User: The target is Universal stress protein F from Pseudomonadota.

Target sequence: MYKTVLVPIDMAHLAEGKANVTLAASYGAQGSKIILLNVVEDIPNWAAVDLPAGLLHKSVEATKAELTAIAKASGMHMDVDVRTGHSYDTILDVAKESNVDLIIIASHRPGLQDYFLGSTAAKVVRHANCSVLVVR

Starting binder: GPPTPILVEPSPDGKTLTFRFPKAQLSDEEGLAIAAQVFDLDREPNETVSIWLEPDPSDPDYLNAVVRRKRQ

Predicted complex (target, then binder):
């Protein structure tokens, strides 16, 4: 069984994220570490010029609160991590930092004619040095 | 319906990825297409990619799509 499981959550597809949290619980043993990760995409400086100070901080705190609620509802110990950056790079960085042995990631295209994975999932699969579970 | 898990394992030498999927939930063509898509994004010059299917040695209900990279 896996010792450290990373579950990136896309807040725009929260139902898929919750299903993947449930899968993470089934792939972990007792005492396994499960990390719920959201990556807030970087805003280019030109796009951020007119944003009020502190608006990003409030968004990050709301995201942390929502992931914490998901973690509590799971009945298992889970860590919550919210980072800024590029999605697949940040996922891979967290996986390295925390010695993750399984990443569980959604394809973001449920029930389609399945002409591809989302670009984040494909890049994580290609570049990860650990097992990746892709959930369609 | 239930999620369709695809487990991807990198080889120690970094040249092979194995995509393990349940035969009941994905066709051969779908499994091959998913494996091929992973390399369409970042294919390097002079890199060839071979993709084939093989039975999972541990479980007959699973099929493996194997991707191997070779540089010329």
């Amino acid at each position: 069984m896996y010792k450290t499981v990373l579950v990136p959550i896309d807040m725009a597809h929260l139902a898929e994220g919750k299903a993947n949290v449930t899968l993470a619980a089934s792939y972990g043993a007792q005492g396994s570490k499960i990390i719920l990760l959201n990556v807030v995409e970087d805003i280019p400086n030109w796009a951020a010029v007119d944003l009020p100070a502190g608006l990003l901080h409030k968004s990050v705190e709301a995201t942390k609160a929502e992931l914490t609620a998901i973690a509590k509802a799971s009945g298992m110990h889970m860590d919550v991590d919210v980072r800024t950056g590029h999605s697949y790079d940040t996922i891979l960085d967290v996986a390295k930092e925390s010695n993750v042995d399984l990443i569980i990631i959604a394809s973001h295209r449920p029930g389609l004619q399945d002409y591809f994975l989302g670009s984040t999932a494909a890049k994580v699969v290609r570049h990860a040095n650990c097992s990746v579970l892709v959930v369609r | 319906g239930p999620p369709t898990p695809i487990l991807v394992e990198p080889s120690p030498d970094g040249k092979t990825l194995t995509f393990r999927f349940p035969k009941a939930q994905l066709s051969d063509e779908e499994g091959l297409a998913i494996a091929a898509q992973v390399f369409d994004l970042d294919r390097e010059p002079n890199e060839t990619v071979s993709i084939w299917l093989e039975p999972d040695p541990s479980d007959p209900d699973y099929l493996n799509a194997v991707v191997r990279r070779k540089r010329q």

All structures and binding effects here are computed predictions, not measurements.

The first step is p.Pro10Met. In the binder's first strand, Pro10 rests against target Asn129 and Cys130. What happens?

Advisor: The edit is predicted to be strongly deleterious. The binder adopts a different pose, with Met10 against target Pro44 and Trp46. Proline's compact, rigid ring may help hold the original arrangement. The starting design remains the parent, meaning the best design so far.

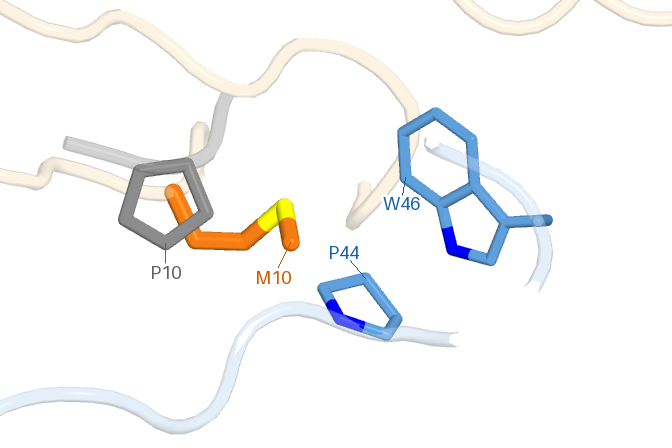
The p.Pro10Met site, with the old binder laid onto the new pose: old side chain gray, new one orange, and target Pro44 and Trp46 blue. Here and below, any dashes link polar atoms that lie close in one sampled model; only those that persist from model to model count as bonds in the text.

User: Binder Val8 touches target Val125 and shares a backbone hydrogen bond with target Val132. How does p.Val8Leu fare?

Advisor: It comes out far behind the parent in the prediction. The model cannot place the binder reliably, so there are no new contacts to interpret. Valine branches at its beta carbon, which favors strand geometry, and leucine may support that geometry less well.

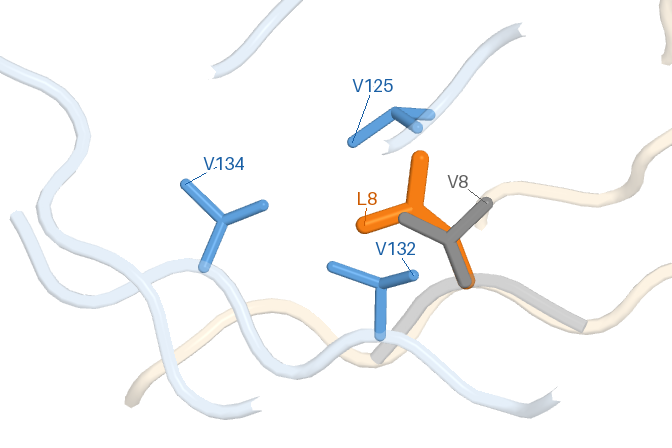
The p.Val8Leu site with target Val125, Val132 and Val134.

User: What about p.Thr4Ala, p.Val8His and p.Gln37Arg together? Binder Thr4 and Val8 pair with the backbones of target Arg136 and Val132. Gln37, in the binder's helix, touches target Phe116 and Leu117 and hydrogen-bonds to the latter's backbone.

Advisor: They are predicted to weaken binding greatly, and no dependable pose emerges. Both strand and helix may be disturbed, but the blame cannot be assigned to one edit.

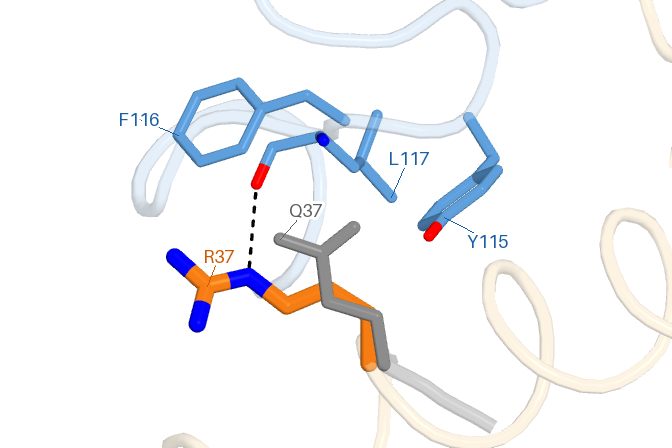
The p.Gln37Arg site with target Tyr115, Phe116 and Leu117.

User: Phe19, in the binder's second strand, leans on target Val125. What does p.Phe19Val do?

Advisor: The predicted effect is strongly negative. Val19 has no stable target contact, although binder Leu41 now meets target Ala122. Valine is probably too short to fill the hydrophobic space that the ring occupies.

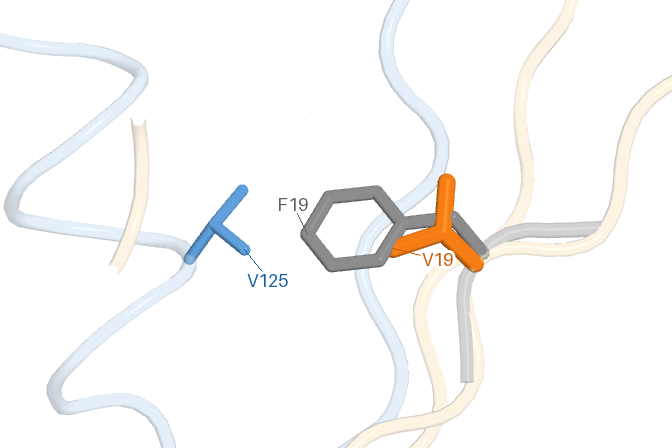
The p.Phe19Val site with target Val125.

User: The next step combines p.Thr4Val, p.Gly31Ala and p.Lys70Glu. Binder Thr4 has its backbone bond to target Arg136, while Gly31 in the binder's helix and Lys70 in its fourth strand make no consistent target contact.

Advisor: This combination is predicted to be beneficial and becomes the parent. Val4 only grazes target Arg136, but binder Pro3, Pro5 and Leu17 gain contacts with target Arg136, Val135 and Val125, respectively. Valine suits strands and alanine suits helices, so the fold may be steadier, though no edit can be credited individually.

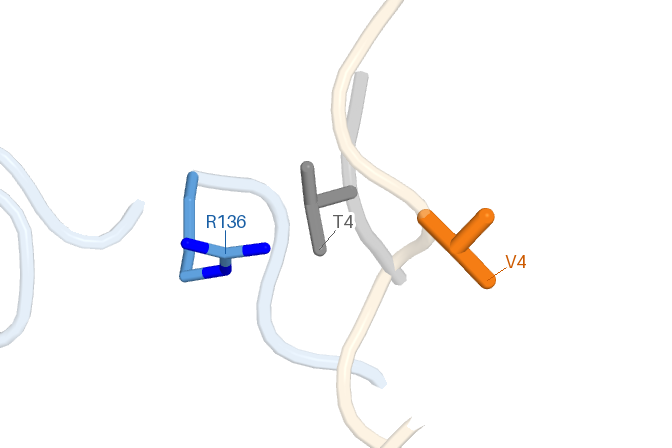
The p.Thr4Val site with target Arg136.

User: On that parent, what follows from p.Val4Met, p.Ile6Gln and p.Leu26Met? Binder Val4 brushes target Arg136, and binder loop residue Leu26 brushes target Tyr115 and Arg136. Binder Ile6 lies against that arginine and pairs with the backbone of target Val134.

Advisor: The variant is much less likely to bind, by the model, and its placement is uncertain. Losing a hydrophobic strand residue at position 6 is a plausible cause, but the edits are not separated.

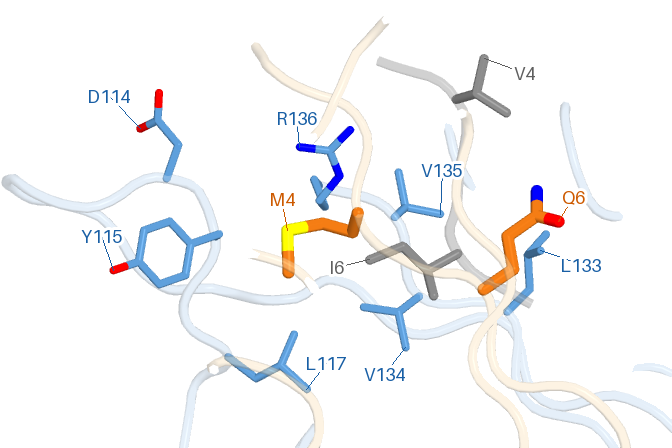
The p.Ile6Gln and p.Val4Met sites, with the variant laid onto the earlier design's pose, near target residues including Tyr115, Val134 and Arg136.

User: Pro5, in the binder's first strand, contacts target Leu133 and Val135. What about p.Pro5Glu?

Advisor: It is predicted to strengthen binding and is carried forward. Glu5 reaches a target helix, touching Leu23 and hydrogen-bonding to Tyr27. Binder Val4 gains a backbone bond to target Arg136, while binder Pro3 and Gln25 lose their contacts with that arginine. The gain may reflect both the new side-chain bond and more regular strand pairing without proline.

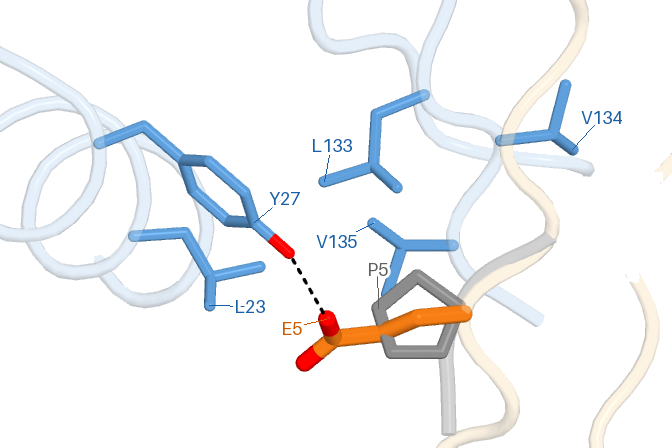
The p.Pro5Glu site with target Leu23, Tyr27 and Leu133 through Val135.

User: Now consider p.Glu5His, p.Ile6Gln and p.Pro10Gly. Binder Glu5 contacts target Leu23 and Tyr27, Ile6 contacts target Val134 and Arg136, and Pro10 contacts target Asn129 and Cys130.

Advisor: The set is predicted to be highly deleterious, leaving no trustworthy pose. Changing so much of the pairing strand may disrupt its shape, with each edit's share unknown.

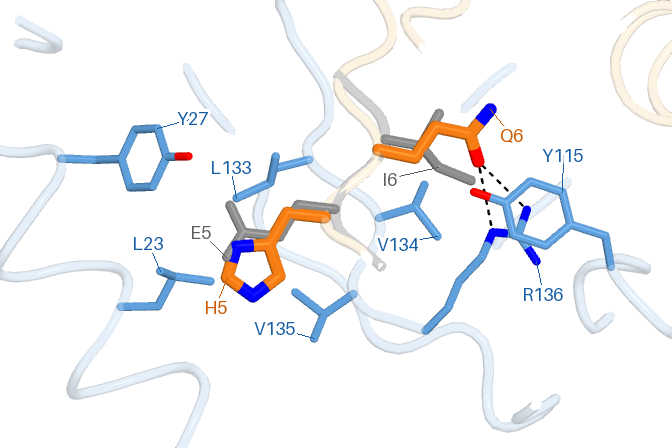
The p.Ile6Gln and p.Glu5His sites with target residues including Leu23, Tyr27, Val134 and Arg136.

User: Binder Leu26 makes only glancing contact with target Arg136. Does p.Leu26Phe matter?

Advisor: It is predicted to be neutral, so the parent stays. Phe26 finds no lasting target contact. Binder Val4 takes over from Ile6 in packing against target Arg136, and binder Ala33 loses target Tyr115. The ring seems to add nothing useful from this loop.

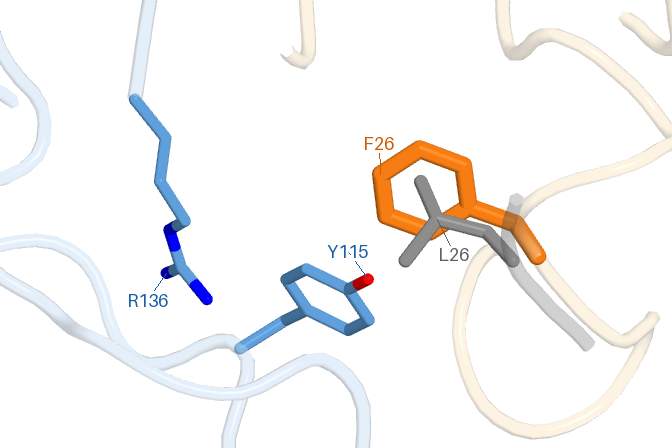
The p.Leu26Phe site with target Tyr115 and Arg136.

User: What about p.Val8Trp, where the binder's valine meets target Val125 and pairs with target Val132?

Advisor: It comes out behind in the prediction. Trp8 keeps both interactions, but binder Ile6, Phe19 and Ala33 lose their packing against target Arg136, Val125 and Tyr115, respectively. The large ring may fit at its neighbors' expense.

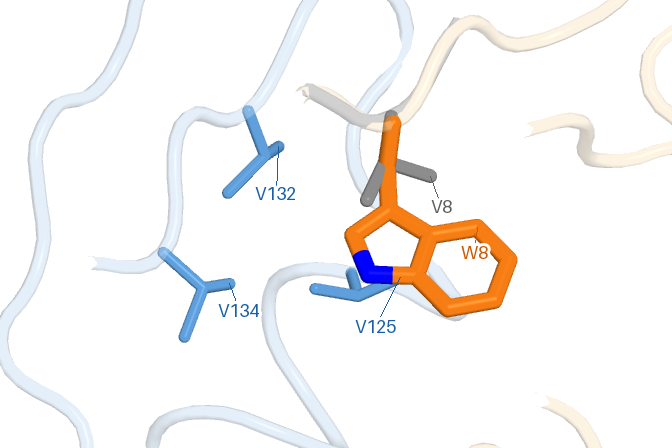
The p.Val8Trp site with target Val125, Val132 and Val134.

User: Binder Ile6 pairs with target Val134 and sits against target Arg136. How does p.Ile6Asp do?

Advisor: It is predicted to weaken binding sharply. Yet Asp6 keeps the backbone bond and forms a salt bridge with target Arg136, and binder Glu5 gains contact with target Leu133. Aspartate is a poor strand former and costly to shield from water, which probably outweighs the charge pairing.

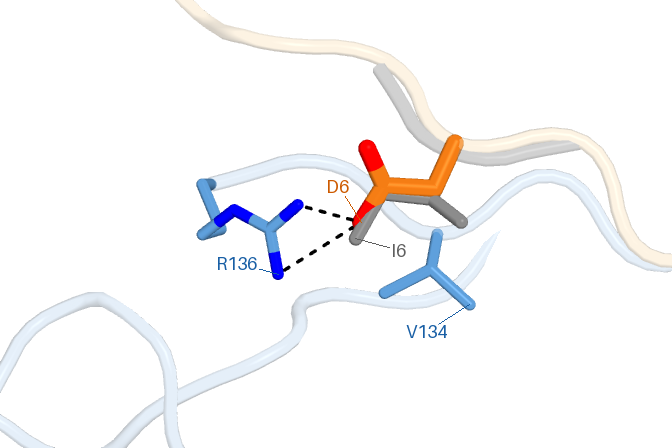
The p.Ile6Asp site with target Val134 and Arg136.

User: Next along that strand, binder Leu7 touches target Leu133. What does p.Leu7Met change?

Advisor: It comes out level with the parent in the prediction and is not kept. Met7 retains target Leu133 and also reaches target Tyr27 and Leu102. The cost of ordering a flexible side chain may cancel the wider contact.

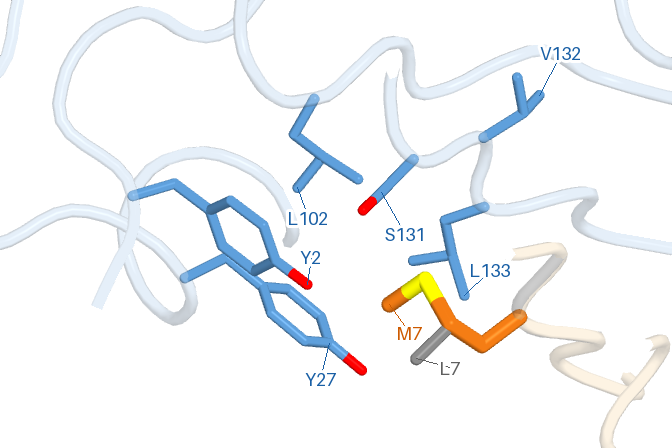
The p.Leu7Met site with target residues including Tyr27, Leu102 and Leu133.

User: In the binder's helix, Phe39 lies against target Arg126. And p.Phe39Tyr?

Advisor: The predicted effect is neutral, leaving the parent unchanged. Tyr39 meets the same arginine, suggesting that either ring serves and the hydroxyl adds little.

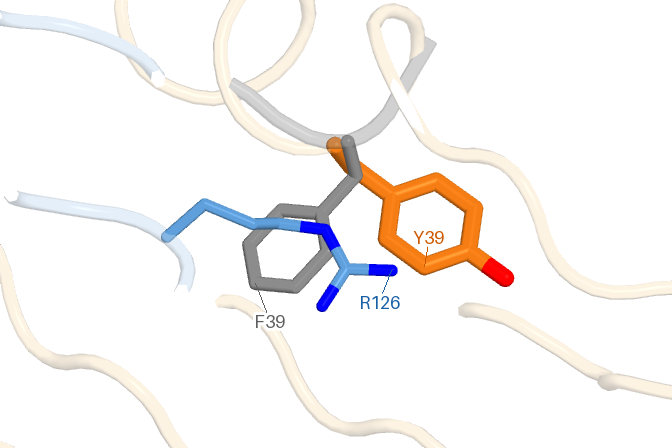
The p.Phe39Tyr site with target Arg126.

User: Another step joins p.Ile6Leu, p.Pro10Leu and p.Asp42His. Binder Ile6 contacts target Val134 and Arg136, Pro10 touches target Asn129 and Cys130, and Asp42, in a binder loop, hydrogen-bonds to target His127.

Advisor: This variant falls far behind in the prediction. Leu6 keeps the backbone bond but loses target Arg136, while Leu10 keeps proline's contacts. His42 trades target His127 for packing against target Lys123 and a backbone hydrogen bond to target Arg126. Binder Glu9 also loses its bond to target Ser131. Lost polar bonds and a poorer strand fit could both contribute, but no edit is isolated.

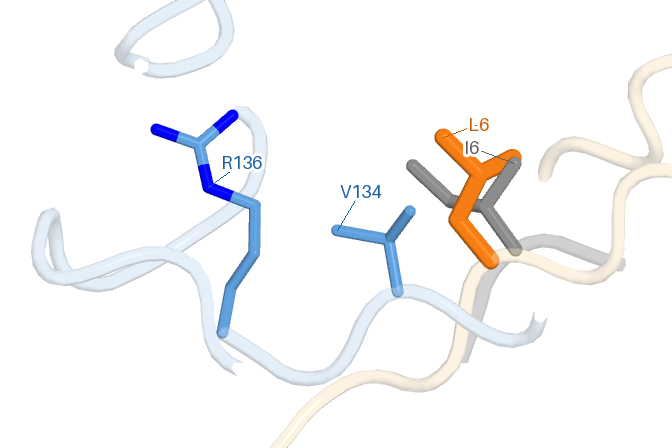
The p.Ile6Leu site with target Val134 and Arg136.

User: What if p.Ile6Lys alone replaces the binder's isoleucine beside target Val134 and Arg136?

Advisor: By the model, that design is far less likely to bind, and no reliable complex forms. Lysine may repel target Arg136, but since aspartate also fares badly, losing isoleucine's branched hydrophobic side chain is the likelier common cause.

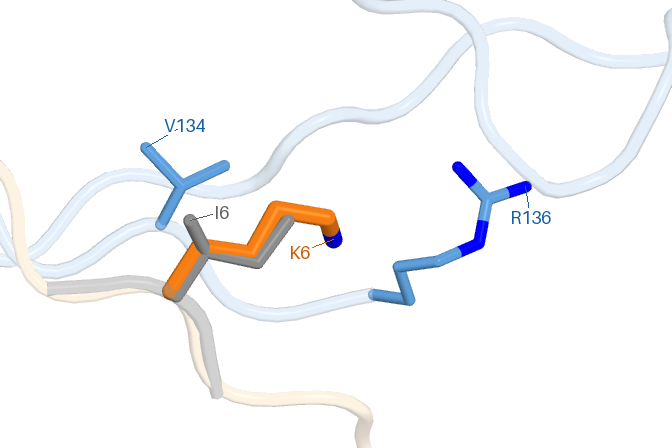
The p.Ile6Lys site with target Val134 and Arg136.

User: Phe21, in the binder's second strand, has no regular contact with the target. What comes of p.Phe21Tyr?

Advisor: The predicted effect is positive, and this becomes the parent. Tyr21 has no regular target contact either. Binder Ile34 gains target Phe116, and binder Leu41 gains target Lys123 and a backbone hydrogen bond to target Arg126. Meanwhile, binder Ile6 loses target Arg136, and binder Glu30 and Ala33 lose target Tyr115. The helix and following loop may settle differently, though the contacts offer no direct explanation.

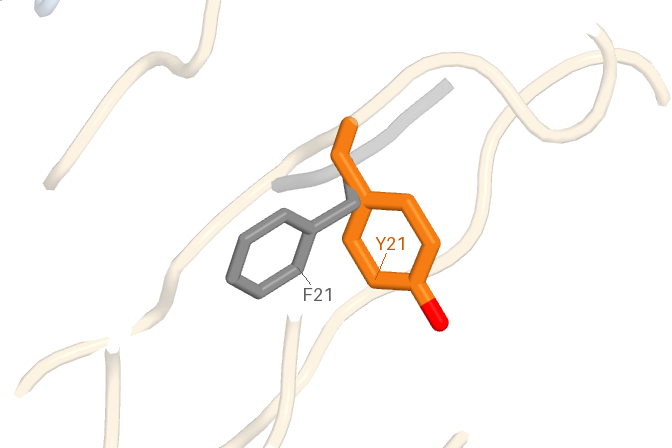
The p.Phe21Tyr site, with no target residue near enough to draw.

User: Binder Val4 both touches target Arg136 and pairs with its backbone. How about p.Val4Tyr?

Advisor: It is predicted to be neutral and is not carried forward. Tyr4 keeps those interactions, touches target Ser107 and Tyr115, and hydrogen-bonds to the latter's backbone. Binder Pro2, Glu9 and Glu30 also gain contacts, but binder Ile34 loses target Phe116 and binder Leu41 loses target Arg126. The gains and losses may simply balance.

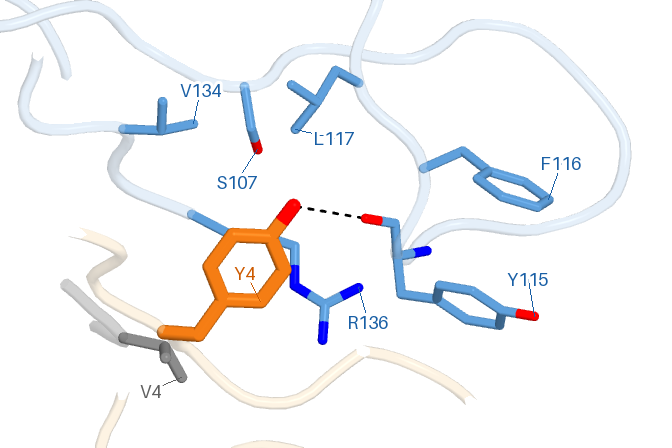
The p.Val4Tyr site with target residues including Ser107, Tyr115 and Arg136.

User: In this parent, binder Val8 still touches target Val125 and pairs with target Val132. What does p.Val8Leu do here?

Advisor: It is again predicted to be strongly deleterious. This time Leu8 keeps the backbone bond and contacts target Val125, Val132 and Val134. Binder Glu9 bonds to target Tyr2, and binder Glu30 and Ala33 regain target Tyr115, while binder Ile34 loses target Phe116. These contacts do not explain so large a drop. Nor does bulk alone, since tryptophan costs less on an earlier parent. Valine's shape and strand preference may be what counts.

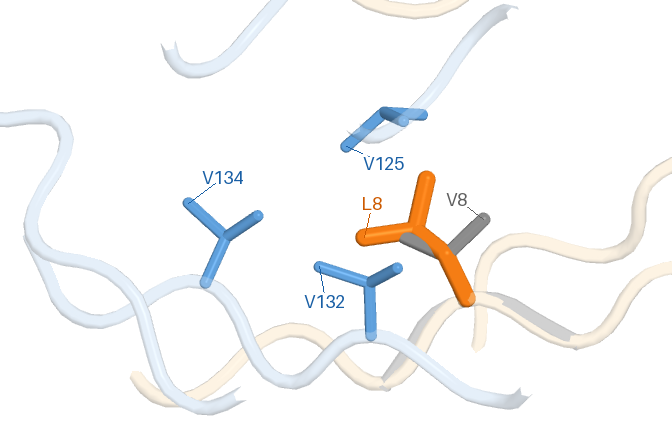
The p.Val8Leu site with target Val125, Val132 and Val134.

User: Which design is best overall?

Advisor: The one carrying p.Thr4Val, p.Pro5Glu, p.Phe21Tyr, p.Gly31Ala and p.Lys70Glu. It comes out far ahead of the start in the prediction, with a confidently modelled interface.

Final binder: GPPVEILVEPSPDGKTLTFRYPKAQLSDEEALAIAAQVFDLDREPNETVSIWLEPDPSDPDYLNAVVRRERQ

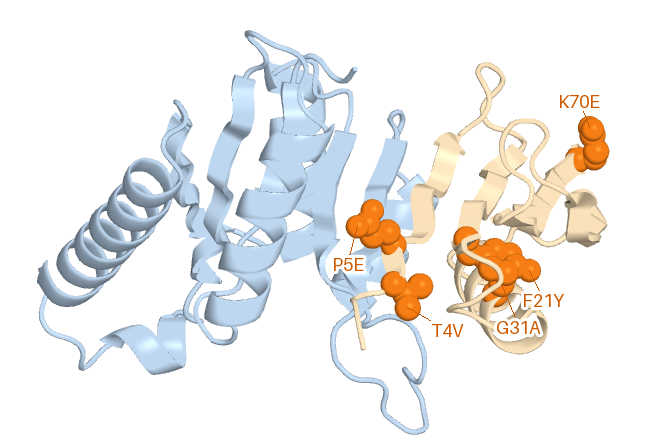
The whole final complex, with the target pale blue, the binder pale orange and side chains that differ from the start as orange spheres.

User: What does this target want from a binder?

Advisor: The predictions favor a binder strand whose positions 4, 6 and 8 pair with the backbones of target Arg136, Val134 and Val132. They prefer beta-branched hydrophobic residues at binder 6 and 8, proline at 10, and glutamate over proline at 5, within reach of target Tyr27. Binder position 4 accepts valine or tyrosine, and 7 accepts leucine or methionine.

Beside the strand, the favored design covers target Val125 with binder Val8, Phe19 and Val38. Its helix sets Ile34 against target Phe116 and Leu117, with Gln37 bonding to the latter's backbone. In the binder's loop, Leu41 contacts target Ala122, Lys123 and Arg126, while Asp42 forms a salt bridge with target Lys123 and a hydrogen bond with target His127. None of these helix and loop residues is edited alone, so their individual worth is uncertain. Away from the interface, tyrosine is favored at binder 21.

The predictions argue against either charge at binder 6, leucine or tryptophan at 8, methionine at 10, and shrinking the ring at 19 to valine. They do not reliably reward extra contacts, even a salt bridge, especially where a well-suited strand residue is given up.